# Nanobody mutations against YcgF

The target is the blue light- and temperature-regulated antirepressor YcgF from Roseobacteraceae.

Target sequence: MYRVIYISHSKSSMSDDELDTILSEARRRNQAVNITGMLLYCGRTFFQVLEGPQHQVQATLDRVYRDPRHYRMKVLSFGPAKKRRFKDWSMGFRRLHKGMDADNSFFELSRNALNYRIPKNAAGDLLTLMTSYASTKLS

Starting nanobody, numbered sequentially along the chain: QVQLVESGGGLVRTGGSLRLSCAASGSIFSFYNIKWYRQAPGLQREWIATIWKGLKNEYASSVEGRFTGSRENEETVYLYLNNLEPEDTAVYYCEVFDTASGVTYWGQGTQVTVSS

Modelled complex:
């Protein structure tokens, strides 16, 4: 079982309807191929984690890599995983808003990513933060 | 902007081998894979391999076990064509997607001809 952690950007701030379209597509595809994961949207940055069979994670990453709704994708980590962290979600989702305590870390990471300044340990920190959001039963 | 240059094509007998190369220049930060396609006369362009950066390579069933890709560095990929058959005769292209610009780049192609 493999996990990939990556970020990408939208060219402008996405509407809730645009995000709902992305999520509906991702959830349907992920359920069909035994992929679980979570998407956070913060500023113009997508923070994503996907878990599943290596072949299916690679196929999904290739699709996202070439999707015109994303650009400047950067893979932070990809490798074997012992157990799922997002087992209950085909794609969990949260849109973050400025002013939340946990949100400040993601807004800083988004700002740094847009300036090509991603810390080397960002993958581990991102996984920990996204796992804490996934402990919430909704979305 | 990205420039792709394929090389290594040529004339070879059935059962022979060739090494194709694909050299990419320009922005390399956006290339997580390089894909190989081929186009035989009168046919549509066919995907044959995806060479990943640090991940398992993928191959079309028609070439799996005979073709092997390797990544030389961030800008250069090889495709080893072994046990060639006349049906492998085609123009071979490499392709990259630049996630920064959203543009797909193709090379000019390199001709492979397999004689019986």
């Amino acid at each position: 079982m493999y996990r990939v952690i990556y970020i990408s950007h939208s060219k402008s701030s996405m509407s809730d309807d645009e995000l709902d379209t992305i999520l509906s597509e991702a959830r349907r595809r992920n359920q069909a191929v035994n992929i679980t994961g979570m998407l956070l949207y913060c500023g113009r940055t997508f923070f994503q984690v996907l878990e599943g069979p290596q072949h299916q994670v690679q196929a999904t990453l290739d699709r996202v890599y070439r999707d015109p709704r994303h650009y400047r994708m950067k893979v932070l980590s990809f490798g074997p995983a012992k157990k799922r962290r997002f087992k209950d979600w085909s794609m969990g989702f949260r849109r973050l808003h400025k002013g939340m305590d946990a949100d400040n870390s993601f807004f800083e990471l988004s700002r740094n990513a847009l300036n090509y300044r991603i810390p080397k340990n960002a993958a581990g920190d991102l996984l920990t933060l996204m796992t804490s959001y996934a402990s919430t039963k909704l979305s | 902007q990205v420039q792709l240059v394929e090389s290594g094509g040529g004339l070879v007998r059935t059962g022979g081998s060739l090494r194709l190369s694909c050299a990419a220049s320009g922005s390399i930060f956006s290339f997580y894979n390089i894909k190989w396609y081929r186009q035989a006369p009168g046919l549509q362009r066919e995907w044959i391999a995806t060479i990943w950066k640090g991940l398992k390579n993928e191959y079309a069933s028609s070439v799996e076990g005979r073709f092997t890709g390797s990544r030389e560095n961030e800008e250069t990929v090889y495709l080893y064509l072994n046990n060639l058959e006349p049906e492998d005769t085609a123009v071979y292209y490499c392709e990259v997607f630049d996630t920064a610009s959203g543009v797909t780049y193709w090379g000019q192609g390199t001709q492979v001809t397999v004689s019986s």

All structures and binding effects described here are computed, and none has been measured.

## The CDR loops and the target helix

The first candidate carries p.Ser30Pro and p.Thr99Leu. Binder Ser30, in CDR1, has no stable target contact. Thr99, in CDR3, rests against target Tyr65 and Arg72 and hydrogen-bonds to the backbone of Arg72 and Met73. The predicted effect is strongly negative, and no reliable binding pose emerges. Leucine lacks threonine's hydroxyl and proline restricts the backbone, so either could be responsible. The starting sequence remains the working design.

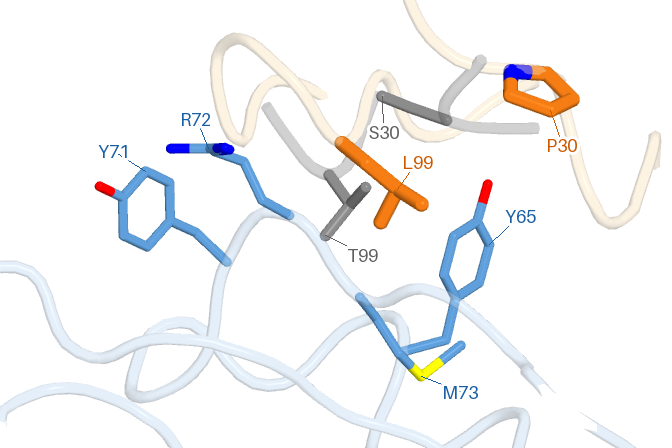
Mutations p.Thr99Leu and p.Ser30Pro are overlaid on the earlier pose, with old side chains gray, new ones orange, and target Tyr65, Tyr71, Arg72 and Met73 blue. Throughout, dashed lines are the polar contacts of just the one model drawn; the text goes by what most predictions agree on, which may be fewer bonds.

Next come p.Asn33Lys, p.Leu55Ile and p.Lys56Thr. Binder Asn33 hydrogen-bonds to target Asp62 and Arg66. In CDR2, Leu55 lies against target Gln58 and Phe78, and the Lys56 backbone bonds to that glutamine. This is a much poorer predicted binder, with no dependable pose. One possible cause is a long, positive lysine arriving beside target Arg66.

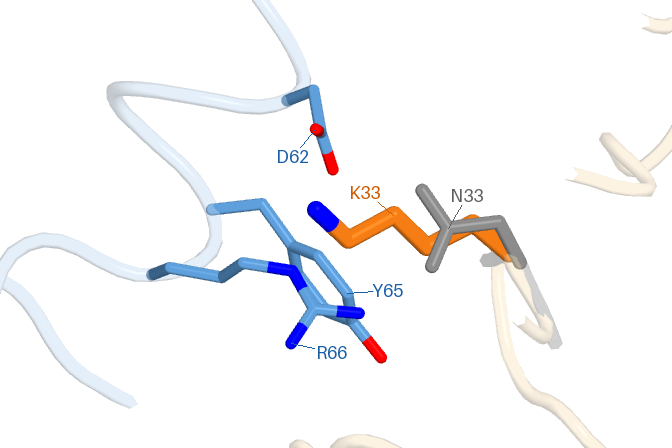
Mutation p.Asn33Lys is overlaid on the earlier pose near target Asp62, Tyr65 and Arg66.

The pair p.Ser30Ile and p.Glu58Met alters the periphery: binder Ser30 has no steady partner, and Glu58 only grazes target His55 and Gln58. The prediction is essentially unchanged, and neither mutation is kept. Both new side chains stay as uninvolved as the old, so their hydrophobic surface probably goes unused.

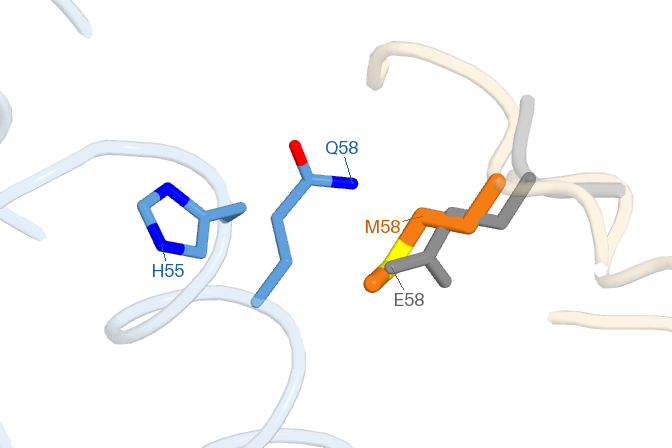
Mutation p.Glu58Met is shown with target His55 and Gln58.

Another candidate combines p.Leu55Phe, p.Glu95Asp and p.Thr99Tyr. These replace the leucine against target Phe78, a glutamate salt-bridged to target Arg66, and the threonine bonded to the target backbone. It comes out far behind in the prediction and cannot be placed reliably. Aspartate may be too short for the bridge, and either ring may crowd its site.

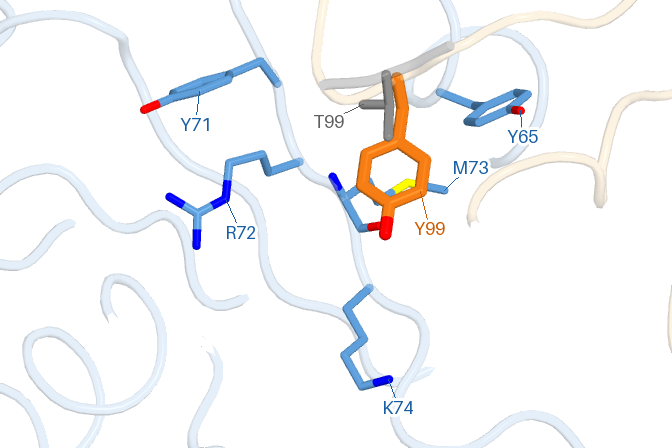
Mutation p.Thr99Tyr is overlaid on the earlier pose near target Tyr65 and Tyr71 through Lys74.

## Around target Tyr65

Mutations p.Tyr32Leu and p.Thr99Asn change two neighbors of target Tyr65. Binder Tyr32 also touches target Met73 and Val75, hydrogen-bonding to the latter's backbone, while Thr99 holds the backbone of target Arg72 and Met73. The predicted effect is positive, and this becomes the working design.

Leu32 now nestles against target Leu61 and Tyr65, and its backbone bonds to that tyrosine. Asn99 hydrogen-bonds to the backbone of target Tyr65, His70, Arg72 and Met73, and lies against Tyr65 and Tyr71. Elsewhere, binder Lys56 gains contact with target Gln54, while Asn33 loses its bond to target Arg66. An amide can both donate and accept hydrogen bonds, which plausibly suits exposed backbone, but the two mutations cannot be credited separately.

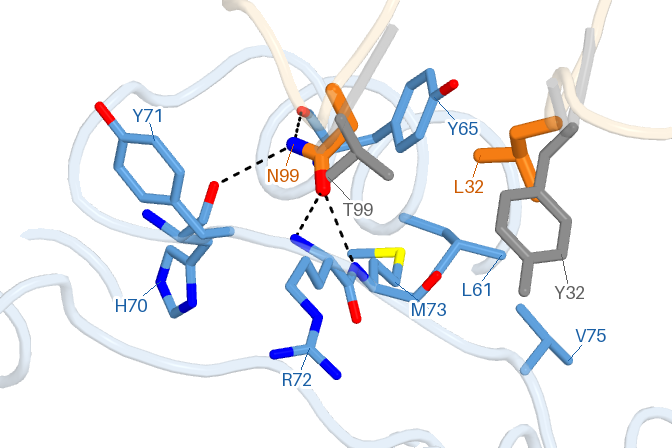
Mutations p.Thr99Asn and p.Tyr32Leu appear with target Leu61, Tyr65, His70 through Met73, and Val75.

Onto this design go p.Asn33Tyr, p.Phe97Glu and p.Asn99Trp. Binder Asn33 bonds to target Asp62, Phe97 leans on target Tyr65 and Arg66, and Asn99 holds the target backbone. The combination is computed to be highly unfavorable, without a trustworthy pose. Large rings probably cannot reproduce the small amides' bonds, and glutamate gives up aromatic packing.

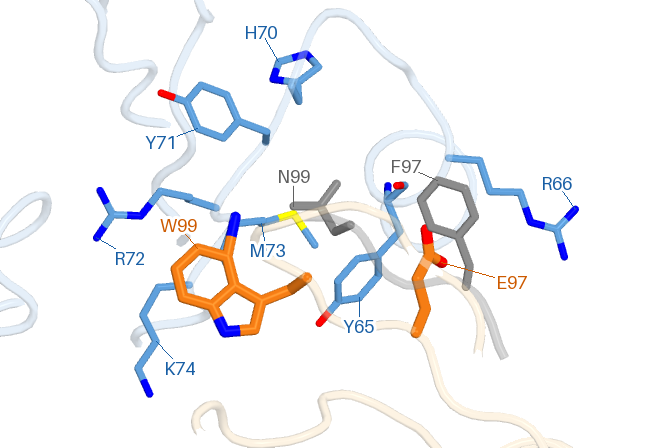
Mutations p.Asn99Trp and p.Phe97Glu appear with target Tyr65, Arg66 and His70 through Lys74.

The following candidate has p.Leu32Ile, p.Lys35His and p.Leu55Asn. Binder Leu32 touches target Leu61 and Tyr65, and Leu55 touches target Gln58 and Phe78. Lys35 forms a salt bridge with target Asp62 while lying against the like-charged Arg66. These mutations are expected to hurt greatly, and the pose becomes uncertain. Histidine, shorter and mostly neutral, probably loses the bridge, though disturbed packing at either leucine site could also matter.

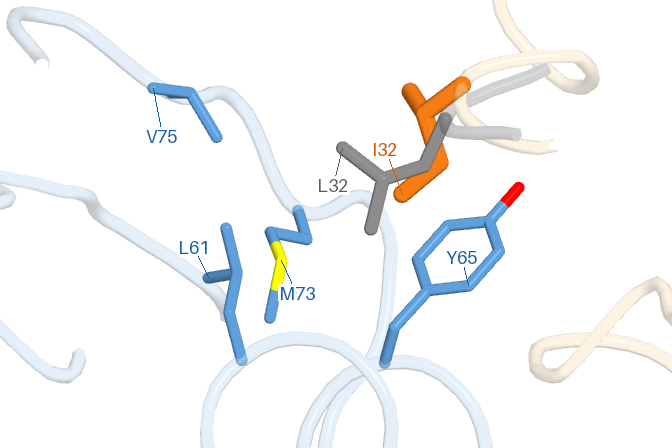
Mutation p.Leu32Ile is overlaid on the earlier pose near target Leu61, Tyr65, Met73 and Val75.

Now consider p.Phe31Ser, p.Leu55Val and p.Asn99Lys. Binder Phe31 only brushes target Tyr65, Leu55 meets target Gln58 and Phe78, and Asn99 bonds along the target backbone. The candidate comes out level in the prediction and is not adopted. Ser31 contacts target Tyr65, Val55 meets target Val75 and Phe78, and Lys99 bonds to the backbone of target Tyr65, Asp67 and His70. These contacts may offset the losses, which include binder Lys56's contact with target Gln54 and Phe97's backbone bond to target Tyr65.

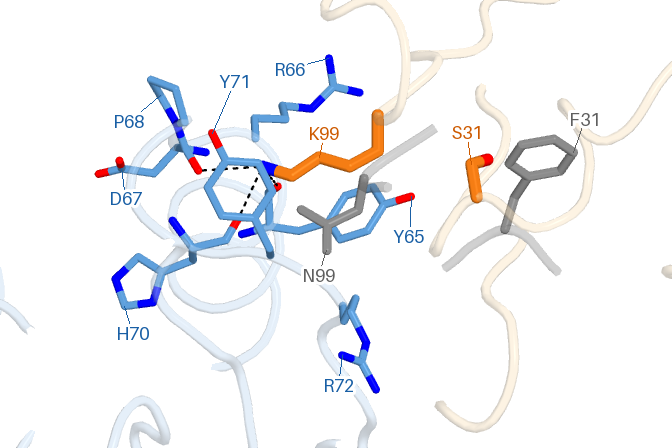
Mutations p.Asn99Lys and p.Phe31Ser appear with target Tyr65 through Pro68 and His70 through Arg72.

## The helix face from target Gln58 to Arg66

A further set is p.Leu32Phe, p.Trp52Phe and p.Glu58Asp. Binder Leu32 sits against target Leu61 and Tyr65, Trp52 covers target Gln58 and Asp62, and Glu58 hardly reaches the target. The result is a poorer predicted binder. Phe32 trades target Leu61 for Met73 and Val75, Phe52 loses target Asp62, and Asp58 gains a hydrogen bond to target His55. Binder Leu55 and Asn99 also lose some contacts. The smaller ring at 52 may cover the helix less well, or the larger residue at 32 may shift its neighbors.

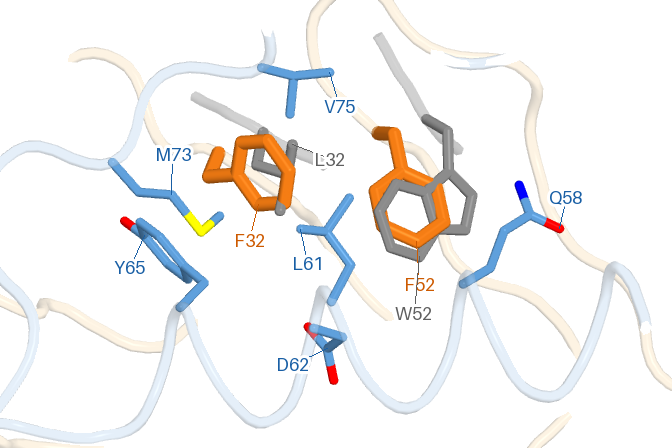
Mutations p.Leu32Phe and p.Trp52Phe appear with target Gln58, Leu61, Asp62, Tyr65, Met73 and Val75.

With p.Lys35Thr and p.Asn99Leu, the residues replaced are the salt-bridge partner of target Asp62 and the amide bonded to the target backbone. The predicted effect is severely negative, leaving no credible pose. Threonine has no charge and leucine's side chain cannot hydrogen-bond, so both polar attachments are probably lost.

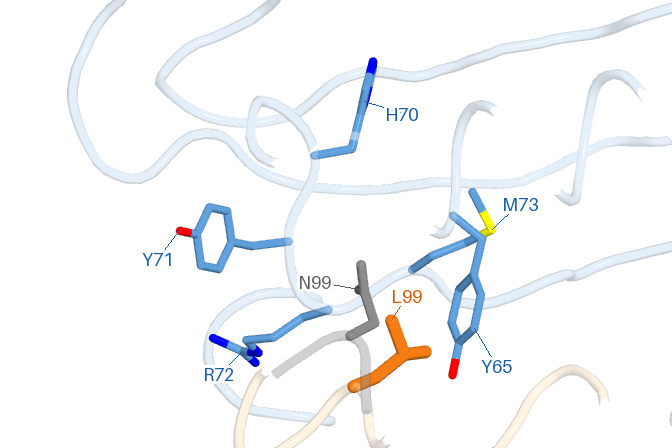
Mutation p.Asn99Leu is overlaid on the earlier pose near target Tyr65 and His70 through Met73.

Mutations p.Lys35Leu and p.Leu55Phe change that same partner of target Asp62, along with the leucine against target Gln58 and Phe78. This pair falls far behind in the prediction, with its placement unresolved. A missing salt bridge and an oversized ring are both plausible causes.

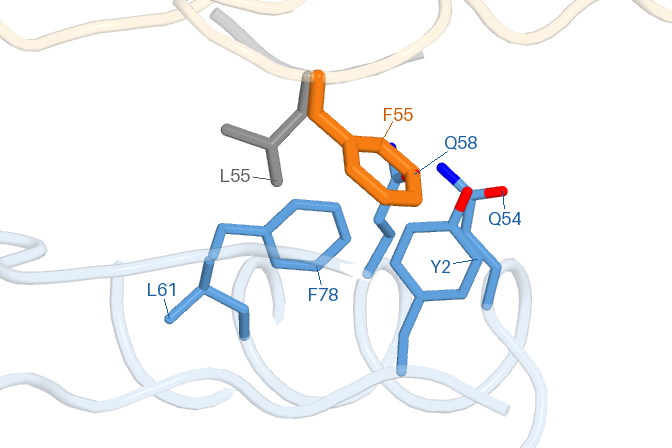
Mutation p.Leu55Phe is overlaid on the earlier pose near target Gln54, Gln58, Leu61 and Phe78.

Next, p.Lys35Asp accompanies p.Phe97Tyr. Binder Lys35 contacts target Asp62 and Arg66, while Phe97 rests on target Tyr65 and Arg66. The pair is computed to be unfavorable. Asp35 forms a salt bridge with target Arg66, and Tyr97 keeps phenylalanine's contacts. The charge reversal is the likelier cost, since it gives up the bridge to target Asp62 and puts another acid nearby.

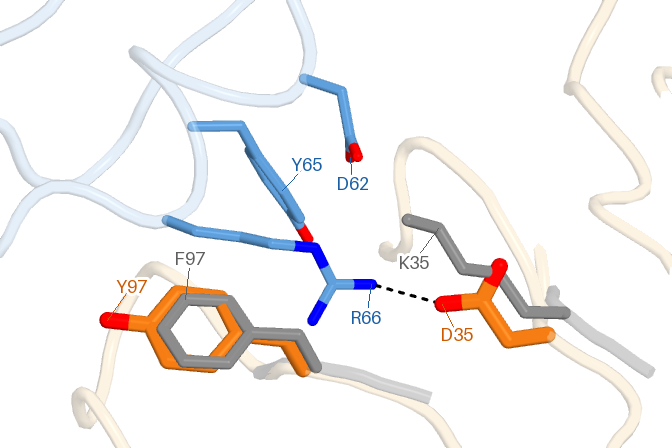
Mutations p.Phe97Tyr and p.Lys35Asp appear with target Asp62, Tyr65 and Arg66.

## The backbone near target His70 and the interface edges

The mutations p.Glu58His and p.Asn99Phe replace a glutamate skimming target His55 and Gln58 and the asparagine bonded to the target backbone. Together they are expected to hurt substantially. His58 touches both target neighbors and hydrogen-bonds to the glutamine. Phe99 lies against target Tyr65, His70, Tyr71 and Arg72 but makes none of asparagine's hydrogen bonds, suggesting that packing cannot replace them here.

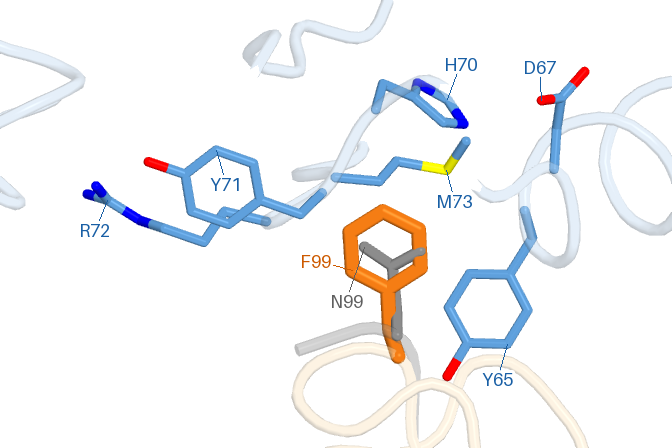
Mutation p.Asn99Phe is shown with target Tyr65, Asp67 and His70 through Met73.

Another candidate brings p.Leu32Arg, p.Lys35Arg and p.Asp98Thr. Binder Leu32 contacts target Leu61 and Tyr65, Lys35 pairs with target Asp62, and Asp98 scarcely meets target Tyr65. It is a far poorer predicted binder, with no convincing pose. Arginine at 32 may bury charge on a hydrophobic patch, while at 35 it may crowd target Arg66.

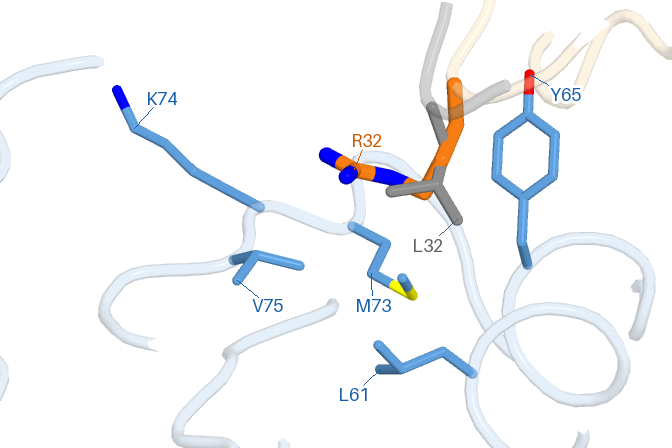
Mutation p.Leu32Arg is shown with target Leu61, Tyr65 and Met73 through Val75.

Then come p.Ser30Asp and p.Asn99Ser. Binder Ser30 lightly brushes target Tyr65, and Asn99 bonds to the backbone of target Tyr65, His70, Arg72 and Met73. The predicted effect is neutral, so the working design stands. Asp30 stays peripheral, Ser99 bonds to the backbone of target Arg72 and Met73, and binder Asn33 regains target Arg66 as Lys56 loses target Gln54. A small hydroxyl group appears to be a workable substitute for the amide.

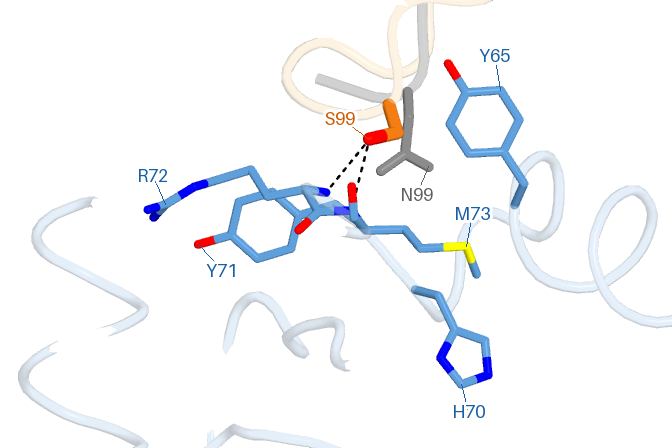
Mutation p.Asn99Ser is shown with target Tyr65 and His70 through Met73.

Mutations p.Lys56Pro, p.Phe97Tyr and p.Ala100Asp span CDR2 and CDR3. Binder Lys56 touches target Gln54 and bonds through its backbone to target Gln58. Phe97 lies on target Tyr65 and Arg66, and Ala100 just reaches target Tyr71. This candidate comes out ahead in the prediction and becomes the working design.

Pro56 keeps lysine's contacts and adds target Phe78, Tyr97 adds a hydrogen bond to the backbone of target Arg66, and binder Asn33 again bonds to that arginine. Asp100 only grazes target Tyr71 and Arg72. Proline may stiffen CDR2 while extending its packing, and tyrosine may gain a polar contact without sacrificing the ring, but no single mutation can take the credit.

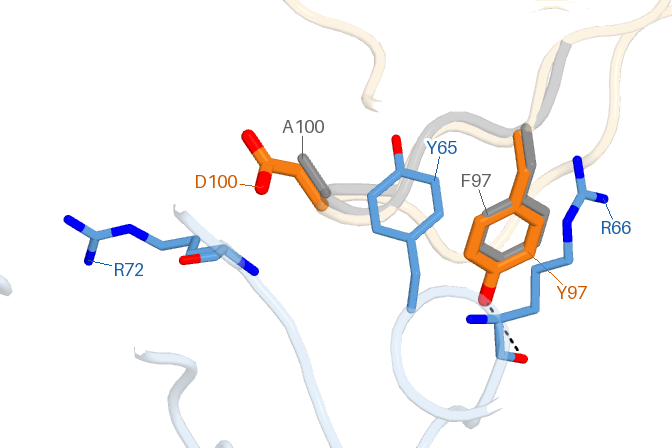
Mutations p.Phe97Tyr and p.Ala100Asp appear with target Tyr65, Arg66 and Arg72.

## The whole interface

The best design carries p.Tyr32Leu, p.Lys56Pro, p.Phe97Tyr, p.Thr99Asn and p.Ala100Asp. It is a far better predicted binder than the starting nanobody, and its interface is modelled with confidence.

Final sequence: QVQLVESGGGLVRTGGSLRLSCAASGSIFSFLNIKWYRQAPGLQREWIATIWKGLPNEYASSVEGRFTGSRENEETVYLYLNNLEPEDTAVYYCEVYDNDSGVTYWGQGTQVTVSS

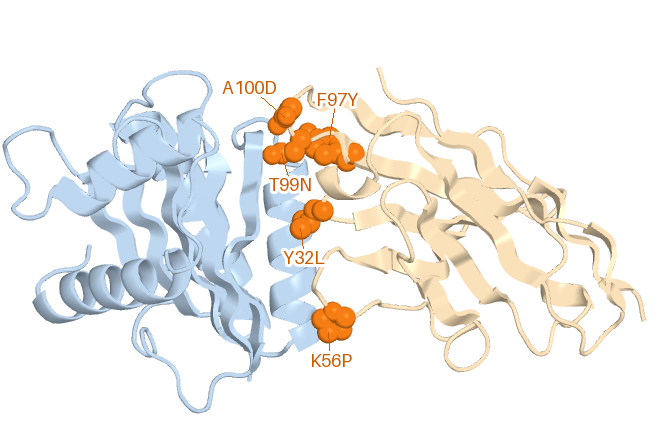
The final complex shows the target in pale blue, the binder in pale orange, and side chains that differ from the start as orange spheres.

The predictions favor a polar, nonaromatic side chain at binder position 99 that can hydrogen-bond to the target backbone. Asparagine is in the best design, and serine and lysine appear tolerated. Every candidate with leucine or an aromatic ring there falls far behind, although each carries other mutations too.

Around target Asp62 and Arg66, the predictions favor keeping binder Asn33, Lys35 and Glu95, which supply hydrogen bonds and complementary charges. For packing, they favor Leu32 and Tyr97 around target Tyr65, the broad Trp52 ring over the helix, and compact nonpolar residues such as Leu55 and Pro56 against target Phe78. Changes at peripheral binder position 30 show no predicted benefit. With the caution that mutations always come in groups, the predictions argue against replacing Lys35, placing charge at 32 or 97, or adding bulk at 33 or 55.